# Designing a minibinder against SigW

The target is the bacterial ECF RNA polymerase sigma factor SigW.

Target sequence: MAEVEHRDPQARVLARFEEFYTEEYPHVVAVVYGLTGSWWVAEDLAQDAFVKANRDWTRVGTMVSPSGWVRRVAVNLAMSRFRRLRVEAAALHRFGRTPHAVEPVDSADDMFWKEVRRLPRRQSQVIALLYIDDLSVAEIGSILQVAEGTVKASLHQGRTRLARQLKAKGWALNET

Starting binder sequence: MSEEEMEIAREIGKKFIKKLQKEYPDGNHSVKEWKEARKKFLKEFFKERGDPEYLEQTEEYYSR

Co-folded model of the target and the binder:
């Protein structure tokens, strides 16, 4: 028996991936950039997430939220690369190179995201998805596969810590 | 991300996927073919934009 998700026309399914990719790609890069601080790492990990979505598009494209699925994959990839990113970033800076990942942190926005990246894992993920993609608590819960109460708690805890850290550094970090 | 970086990402997204699907219209590319096409596309994209800083960073990132 054929399942509904295998229905023709397959041409429409493929066309939907192109539209999906075009619409979602820059936003997924932005979320991963918020989590990693490196444009090239974010671009690479976003591509890996879309490669996985493309290879499984007949299933992913019929889900309630393909955009949520690809964000979940991208967030997971960012976290698995976390320790290696610190080592790789240091190596890229060693020889006078000027990658965008090391732009001066003298803007308020850069300082905010630097502190977001220092939060516990769940809190940083919730903050990035909310602030960059303007997603609802329900949508974030679906992406991260946690209850809405967990999302709300993580958001509260993250905001509280960010407010404390930025206030403490506001006087010390006027010049970075 | 800056507004400029968002615009670059939007342009990359639009142009890359169209080129990939033109080369592989049935969607029959491998993961390896996708990644090689992306690497080639990014080098050409930043060269055409006259973004030598981005071009250099692209080459450094993919030299590993």
């Amino acid at each position: 028996m054929a399942e509904v998700e295998h229905r023709d026309p397959q041409a429409r399914v493929l066309a939907r991936f192109e539209e999906f990719y075009t619409e979602e790609y820059p936003h997924v890069v932005a979320v991963v950039y918020g989590l990693t601080g490196s444009w090239w790492v974010a671009e690479d990990l976003a591509q890996d997430a879309f490669v996985k979505a493309n290879r499984d598009w007949t299933r992913v494209g019929t889900m309630v939220s393909p955009s949520g699925w690809v964000r979940r994959v991208a967030v997971n990839l960012a976290m698995s690369r976390f320790r290696r990113l610190r080592v790789e970033a240091a190596a890229l800076h060693r020889f006078g190179r000027t990658p965008h990942a090391v732009e001066p942190v003298d803007s308020a926005d850069d300082m905010f995201w630097k502190e977001v990246r220092r939060l516990p894992r769940r809190q940083s993920q919730v903050i990035a998805l909310l602030y960059i993609d303007d997603l609802s608590v329900a949508e974030i819960g679906s992406i991260l596969q946690v209850a809405e109460g967990t999302v709300k708690a993580s958001l509260h805890q993250g905001r509280t810590r960010l407010a404390r850290q930025l206030k403490a550094k506001g006087w010390a970090l006027n010049e970075t | 991300m800056s507004e400029e970086e968002m615009e670059i990402a939007r342009e990359i997204g639009k142009k890359f996927i169209k080129k990939l699907q033109k080369e592989y219209p049935d969607g029959n590319h491998s993961v390896k073919e996708w990644k090689e096409a992306r690497k080639k596309f990014l080098k050409e994209f930043f060269k055409e934009r006259g973004d030598p800083e981005y071009l250099e960073q692209t080459e450094e990132y993919y030299s590993r």

None of these binders has been made or tested, so every structure and binding effect described here is a prediction.

## The start of binder helix 2

Q: What does V31->L do to the starting design?

A: Predicted affinity decreases sharply. Binder V31 rests against target V51 and R55, whereas leucine keeps V51 but loses R55. Both side chains are hydrophobic, so the difference is probably shape: valine is short and branches close to the backbone, while leucine carries its bulk farther out. The starting design remains the running best.

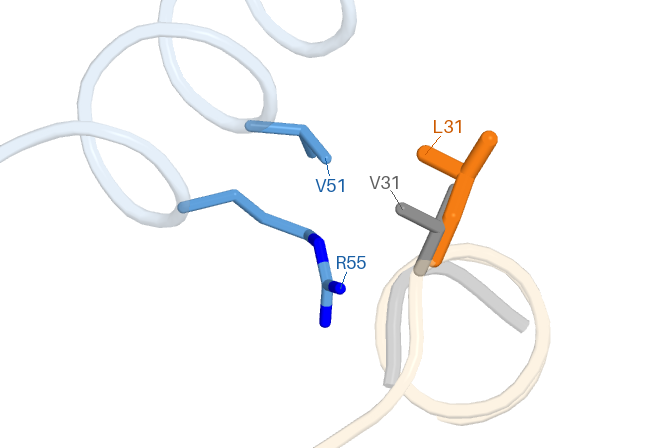
V31->L beside target V51 and R55, with the old side chain in gray, the new one in orange and target residues in blue. The close-ups each come from a single predicted structure, whose polar contacts are dashed; the text counts only contacts that most of the models share.

## Along binder helix 1

Q: How does the candidate with I12->F fare?

A: It is much less likely to bind, by the model. Phenylalanine touches target Y25 just as isoleucine does, and binder M6 even gains a contact with target A30. These contacts do not explain the loss, though a broad, rigid ring may fit the space less well. I12 stays.

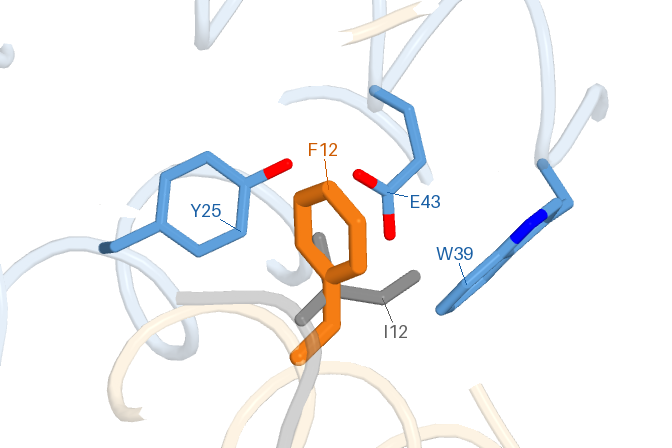
I12->F with target Y25, W39 and E43.

Q: One turn along the helix, what follows from F16->Y?

A: The edit is predicted to be severely damaging. Binder F16 lies against target Y21, while the tyrosine meets target Q47 instead. Binder R38 gains a salt bridge to target D48, but binder W34 loses its contacts with target Y21 and F50. Tyrosine adds only a hydroxyl, which suggests that a polar tip here disturbs the neighboring aromatic packing. F16 is kept.

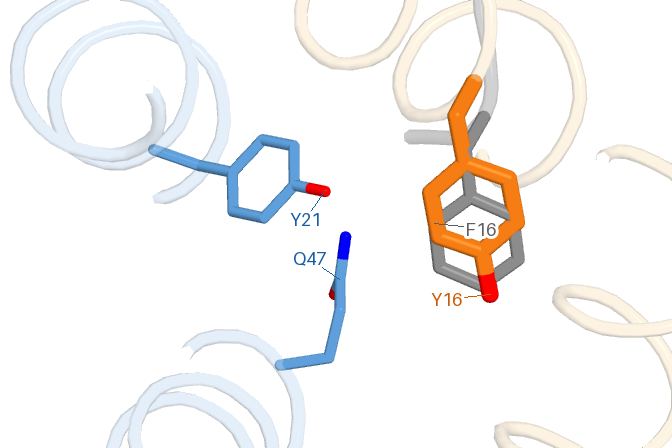
F16->Y with target Y21 and Q47.

Q: What happens when M6->A shortens a side chain near the start of the helix?

A: Predicted affinity decreases, though less steeply than for the earlier candidates. Binder M6 reaches target P26, whose ring offers a nonpolar surface, and alanine makes no lasting contact with the target. Losing that small hydrophobic patch is the likely cost, and the running best keeps its methionine.

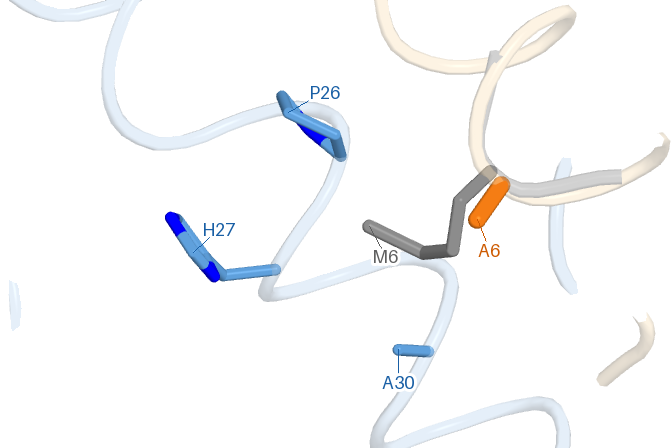
M6->A with target P26, H27 and A30.

Q: What is the effect of G13->F, in the middle of the helix?

A: It is predicted to destabilize the complex greatly. Binder G13 only grazes target Y21, T22 and Y25, and with phenylalanine there the model cannot place the binder reliably. Glycine probably lets the helix approach these residues closely, leaving no room for a large ring. The edit is dropped.

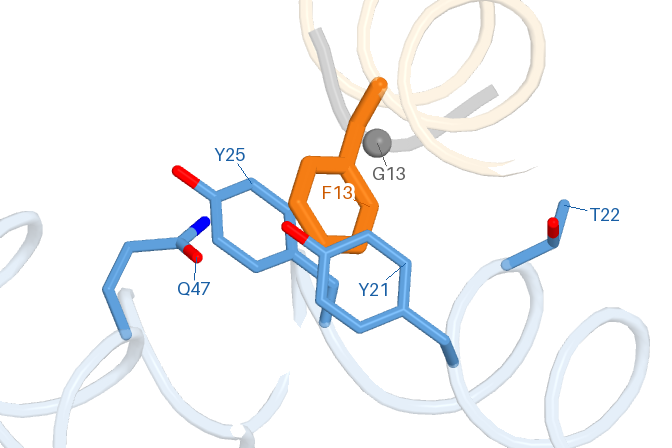
G13->F, with the candidate laid onto the earlier design's pose, near target Y21, T22, Y25 and Q47.

## Charged side chains on helices 3 and 1

Q: How does the complex respond to the charge reversal E53->K in binder helix 3?

A: The edit is predicted to be tolerated, with no clear change. Neither glutamate nor lysine holds a persistent contact with the target, which may be why the sign of the charge matters so little. The running best is unchanged.

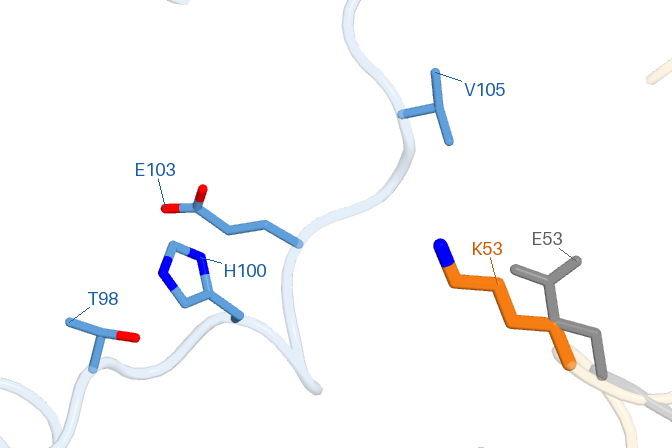
E53->K with target T98, H100, E103 and V105.

Q: What comes of K14->R in binder helix 1?

A: Predicted affinity stays about the same. Both residues are long and positively charged, and both lean against target T22, so they seem interchangeable here. A backbone hydrogen bond appears between binder D26 and target Q10 without bringing a clear benefit. The edit is not carried forward.

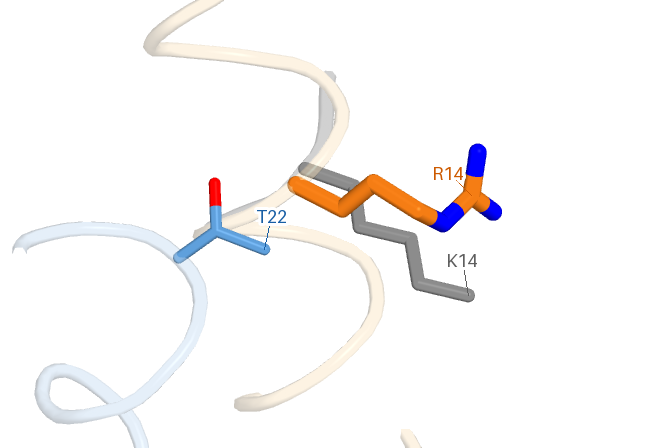
K14->R beside target T22.

## The middle of binder helix 2

Q: What does the model make of R38->I?

A: This candidate is far less likely to bind, by the model. Binder R38 lies along target E43 and Q47 and forms salt bridges with target E43 and D44. With isoleucine, no dependable binding arrangement emerges. A short hydrocarbon side chain cannot pair with carboxylates, so the edit probably leaves this acidic patch without a partner. It is discarded.

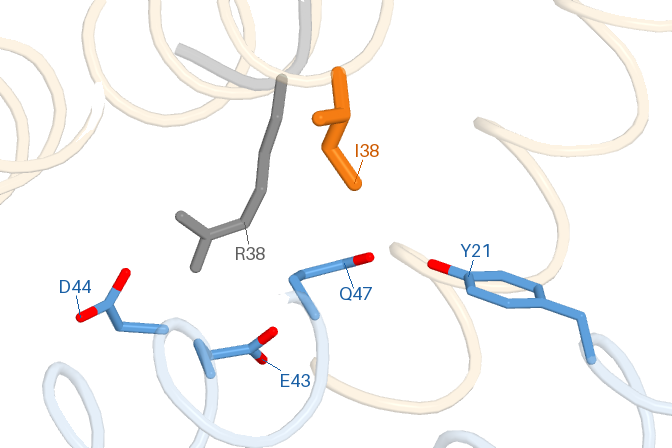
R38->I with target Y21, E43, D44 and Q47.

Q: At the same position, what does R38->K do?

A: It is predicted to be advantageous. Lysine keeps the salt bridge to target E43 and the contact with Q47. In this model it gives up the bridge to D44 and gains hydrogen bonds to target Y21 and Y25. Taken with the isoleucine result, this suggests that the site needs a positive charge, and that a compact ammonium group fits better than arginine's broad guanidinium. This candidate becomes the running best.

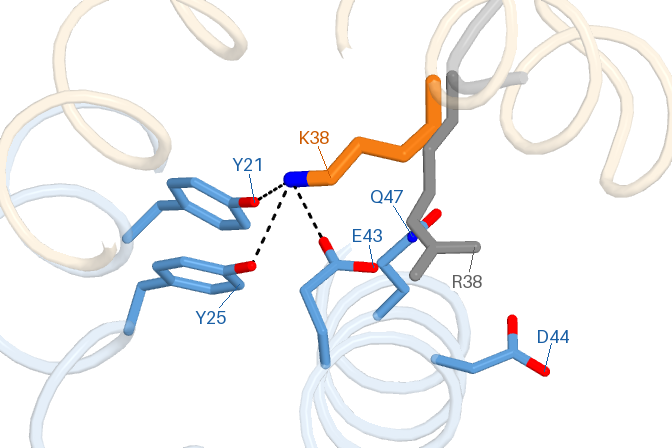
R38->K with target Y21, Y25, E43, D44 and Q47.

Q: With binder K38 in place, how does W34->L turn out?

A: Predicted affinity falls steeply. Binder W34 nestles among target F17, Y21, F50, V51 and N54, and of these leucine reaches only V51. Binder I12 also loses target Y25, and binder V31 loses target V51. New links form, a backbone hydrogen bond between binder H29 and target R55 and a salt bridge between binder K35 and target D44, but they do not compensate. Leucine seems too small to fill this aromatic pocket, so W34 stays.

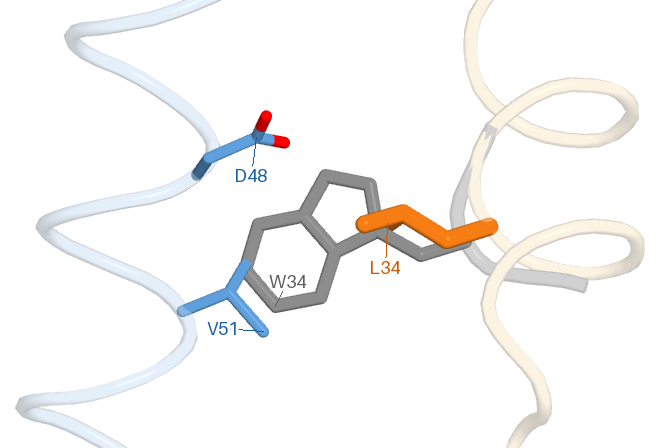
W34->L, with the old binder laid onto the new pose, near target D48 and V51.

## Binder helix 3 and the region around the first loop

Q: What is the result of T58->F in helix 3?

A: The edit is predicted to stabilize the complex. Binder T58 already touches target W40, and phenylalanine keeps that contact, while binder F46 gains one with target W39. An aromatic ring offers tryptophan more nonpolar surface than a small, polar threonine does, which plausibly accounts for the gain. The running best now carries R38->K/T58->F.

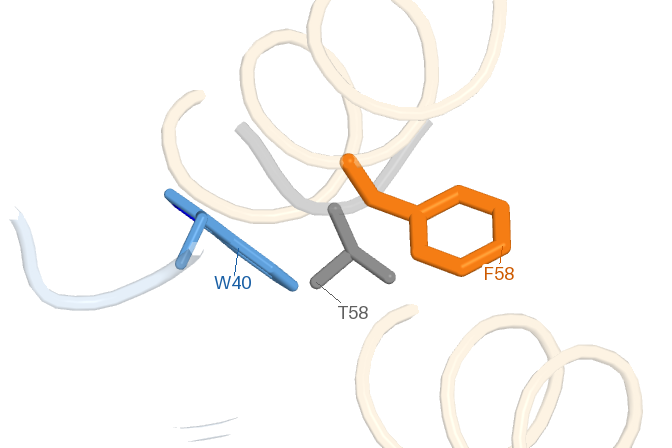
T58->F beside target W40.

Q: What about D26->N, in the loop between binder helices 1 and 2?

A: By the model, binding is about as likely as before. The running best has a backbone hydrogen bond between binder D26 and target Q10, and asparagine preserves it. A bond made through the backbone need not depend on the side chain's charge, which fits the result. D26 is retained.

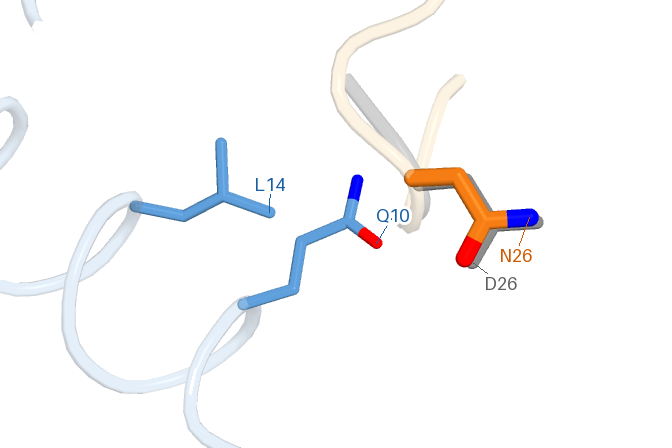
D26->N with target Q10 and L14.

Q: How does Q21->N, late in helix 1, compare with the running best?

A: It is predicted to be tolerated, without a clear gain. Binder Q21 hydrogen-bonds to the backbone of target L14 and rests against target E18. The shorter asparagine hydrogen-bonds to E18 instead, and binder M6 loses a contact with target H27. One polar link may simply stand in for another, and the edit is not adopted.

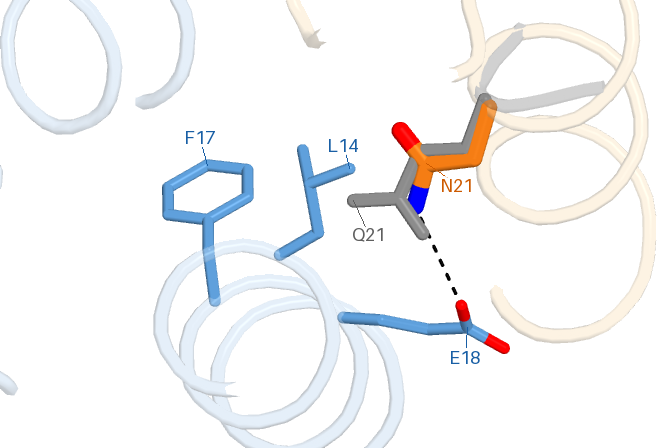
Q21->N with target L14, F17 and E18.

Q: Back in helix 3, what does the charge reversal E60->K bring?

A: Predicted affinity is essentially unchanged. Binder E60 forms a salt bridge with target R97 in the starting design, but has no regular partner in the running best, and lysine finds none either. The hydrogen bond from binder Q21 to target L14 disappears at no evident cost. That early salt bridge therefore seems dispensable, and E60 is left as it is.

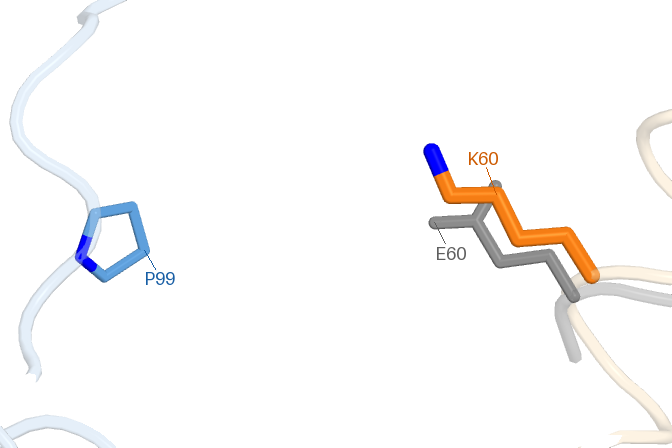
E60->K near target P99.

## The binder's amino-terminal end

Q: How does the candidate with E5->R perform?

A: The edit is predicted to be neutral. Binder E5 lies against target W39, and arginine keeps that contact while adding a hydrogen bond to target Y33. An exposed hydrogen bond often gains little because it replaces bonds to water, which may be the case here. The running best stands.

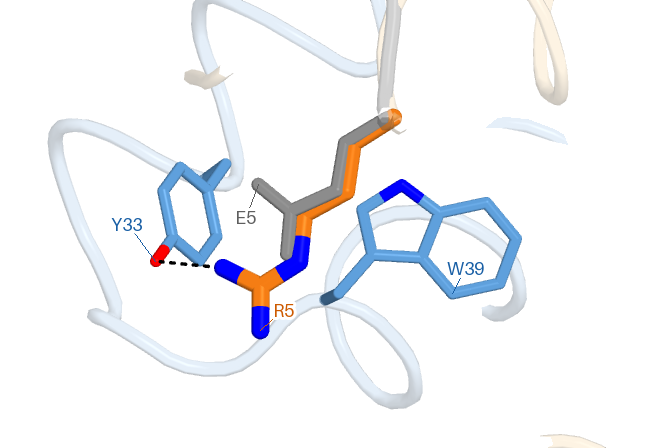
E5->R with target Y33 and W39.

Q: What does M6->A do in a binder that carries R38->K/T58->F?

A: This time it is predicted to be tolerated, with little change. Binder M6 touches target P26 and H27, and alanine holds neither. Meanwhile, binder A9 picks up target V29 as binder M1 loses it. The same edit is damaging in the starting design, so improvements elsewhere may have made M6 less important, although the contacts do not establish this. The edit is not kept.

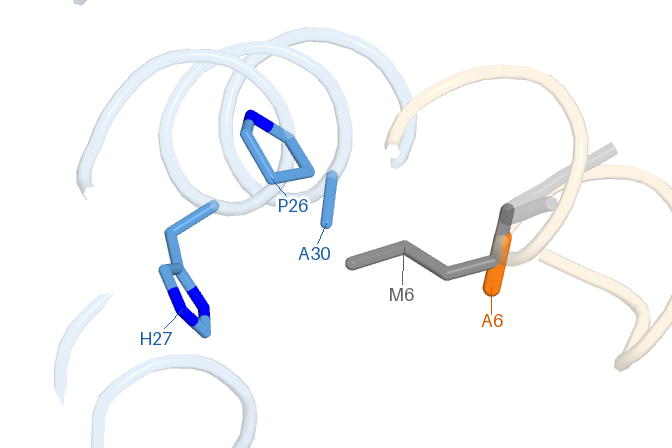
M6->A with target P26, H27 and A30.

## What SigW wants from a binder

The best design overall carries R38->K/T58->F and is far more likely to bind than the starting design, by the model, with a confidently predicted interface.

Final binder sequence: MSEEEMEIAREIGKKFIKKLQKEYPDGNHSVKEWKEAKKKFLKEFFKERGDPEYLEQFEEYYSR

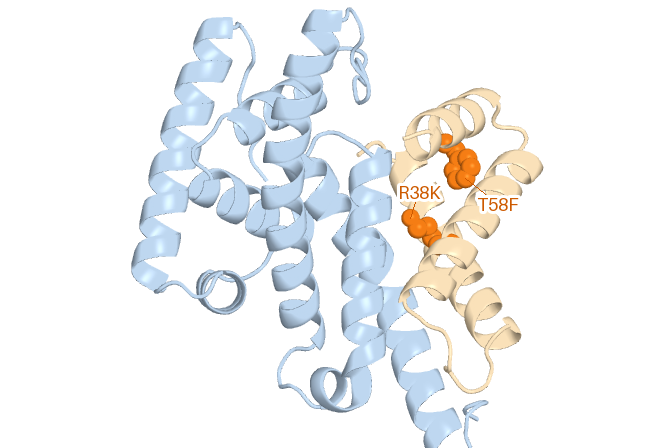
The whole final complex, with the target in pale blue, the binder in pale orange and the side chains that differ from the start as orange spheres.

The predictions favor a large aromatic side chain at binder position 34, where tryptophan fills the pocket formed by target F17, Y21, F50, V51 and N54. At position 38 they favor a positive charge, lysine more than arginine, facing target E43 and D44. In the final model K38 pairs with both acids and its hydrogen bonds to the tyrosines are absent, so charge pairing is the more consistent feature. At position 58 they prefer phenylalanine to threonine against target W40, which binder F46, Q57 and Y61 also contact.

Close fit appears to matter around these anchors. The predictions favor compact, branched side chains at binder V31 and I12, glycine at 13 and a ring without a hydroxyl at F16. They argue against extra bulk at these positions, against shrinking W34 to leucine and against replacing the charge at 38 with a hydrocarbon.

Binder positions 5, 14, 21, 26, 53 and 60 accept the polar or charged replacements tried, with little predicted effect. M6 matters in the starting design but much less in the improved one, so the predictions favor judging each edit in the design that will carry it.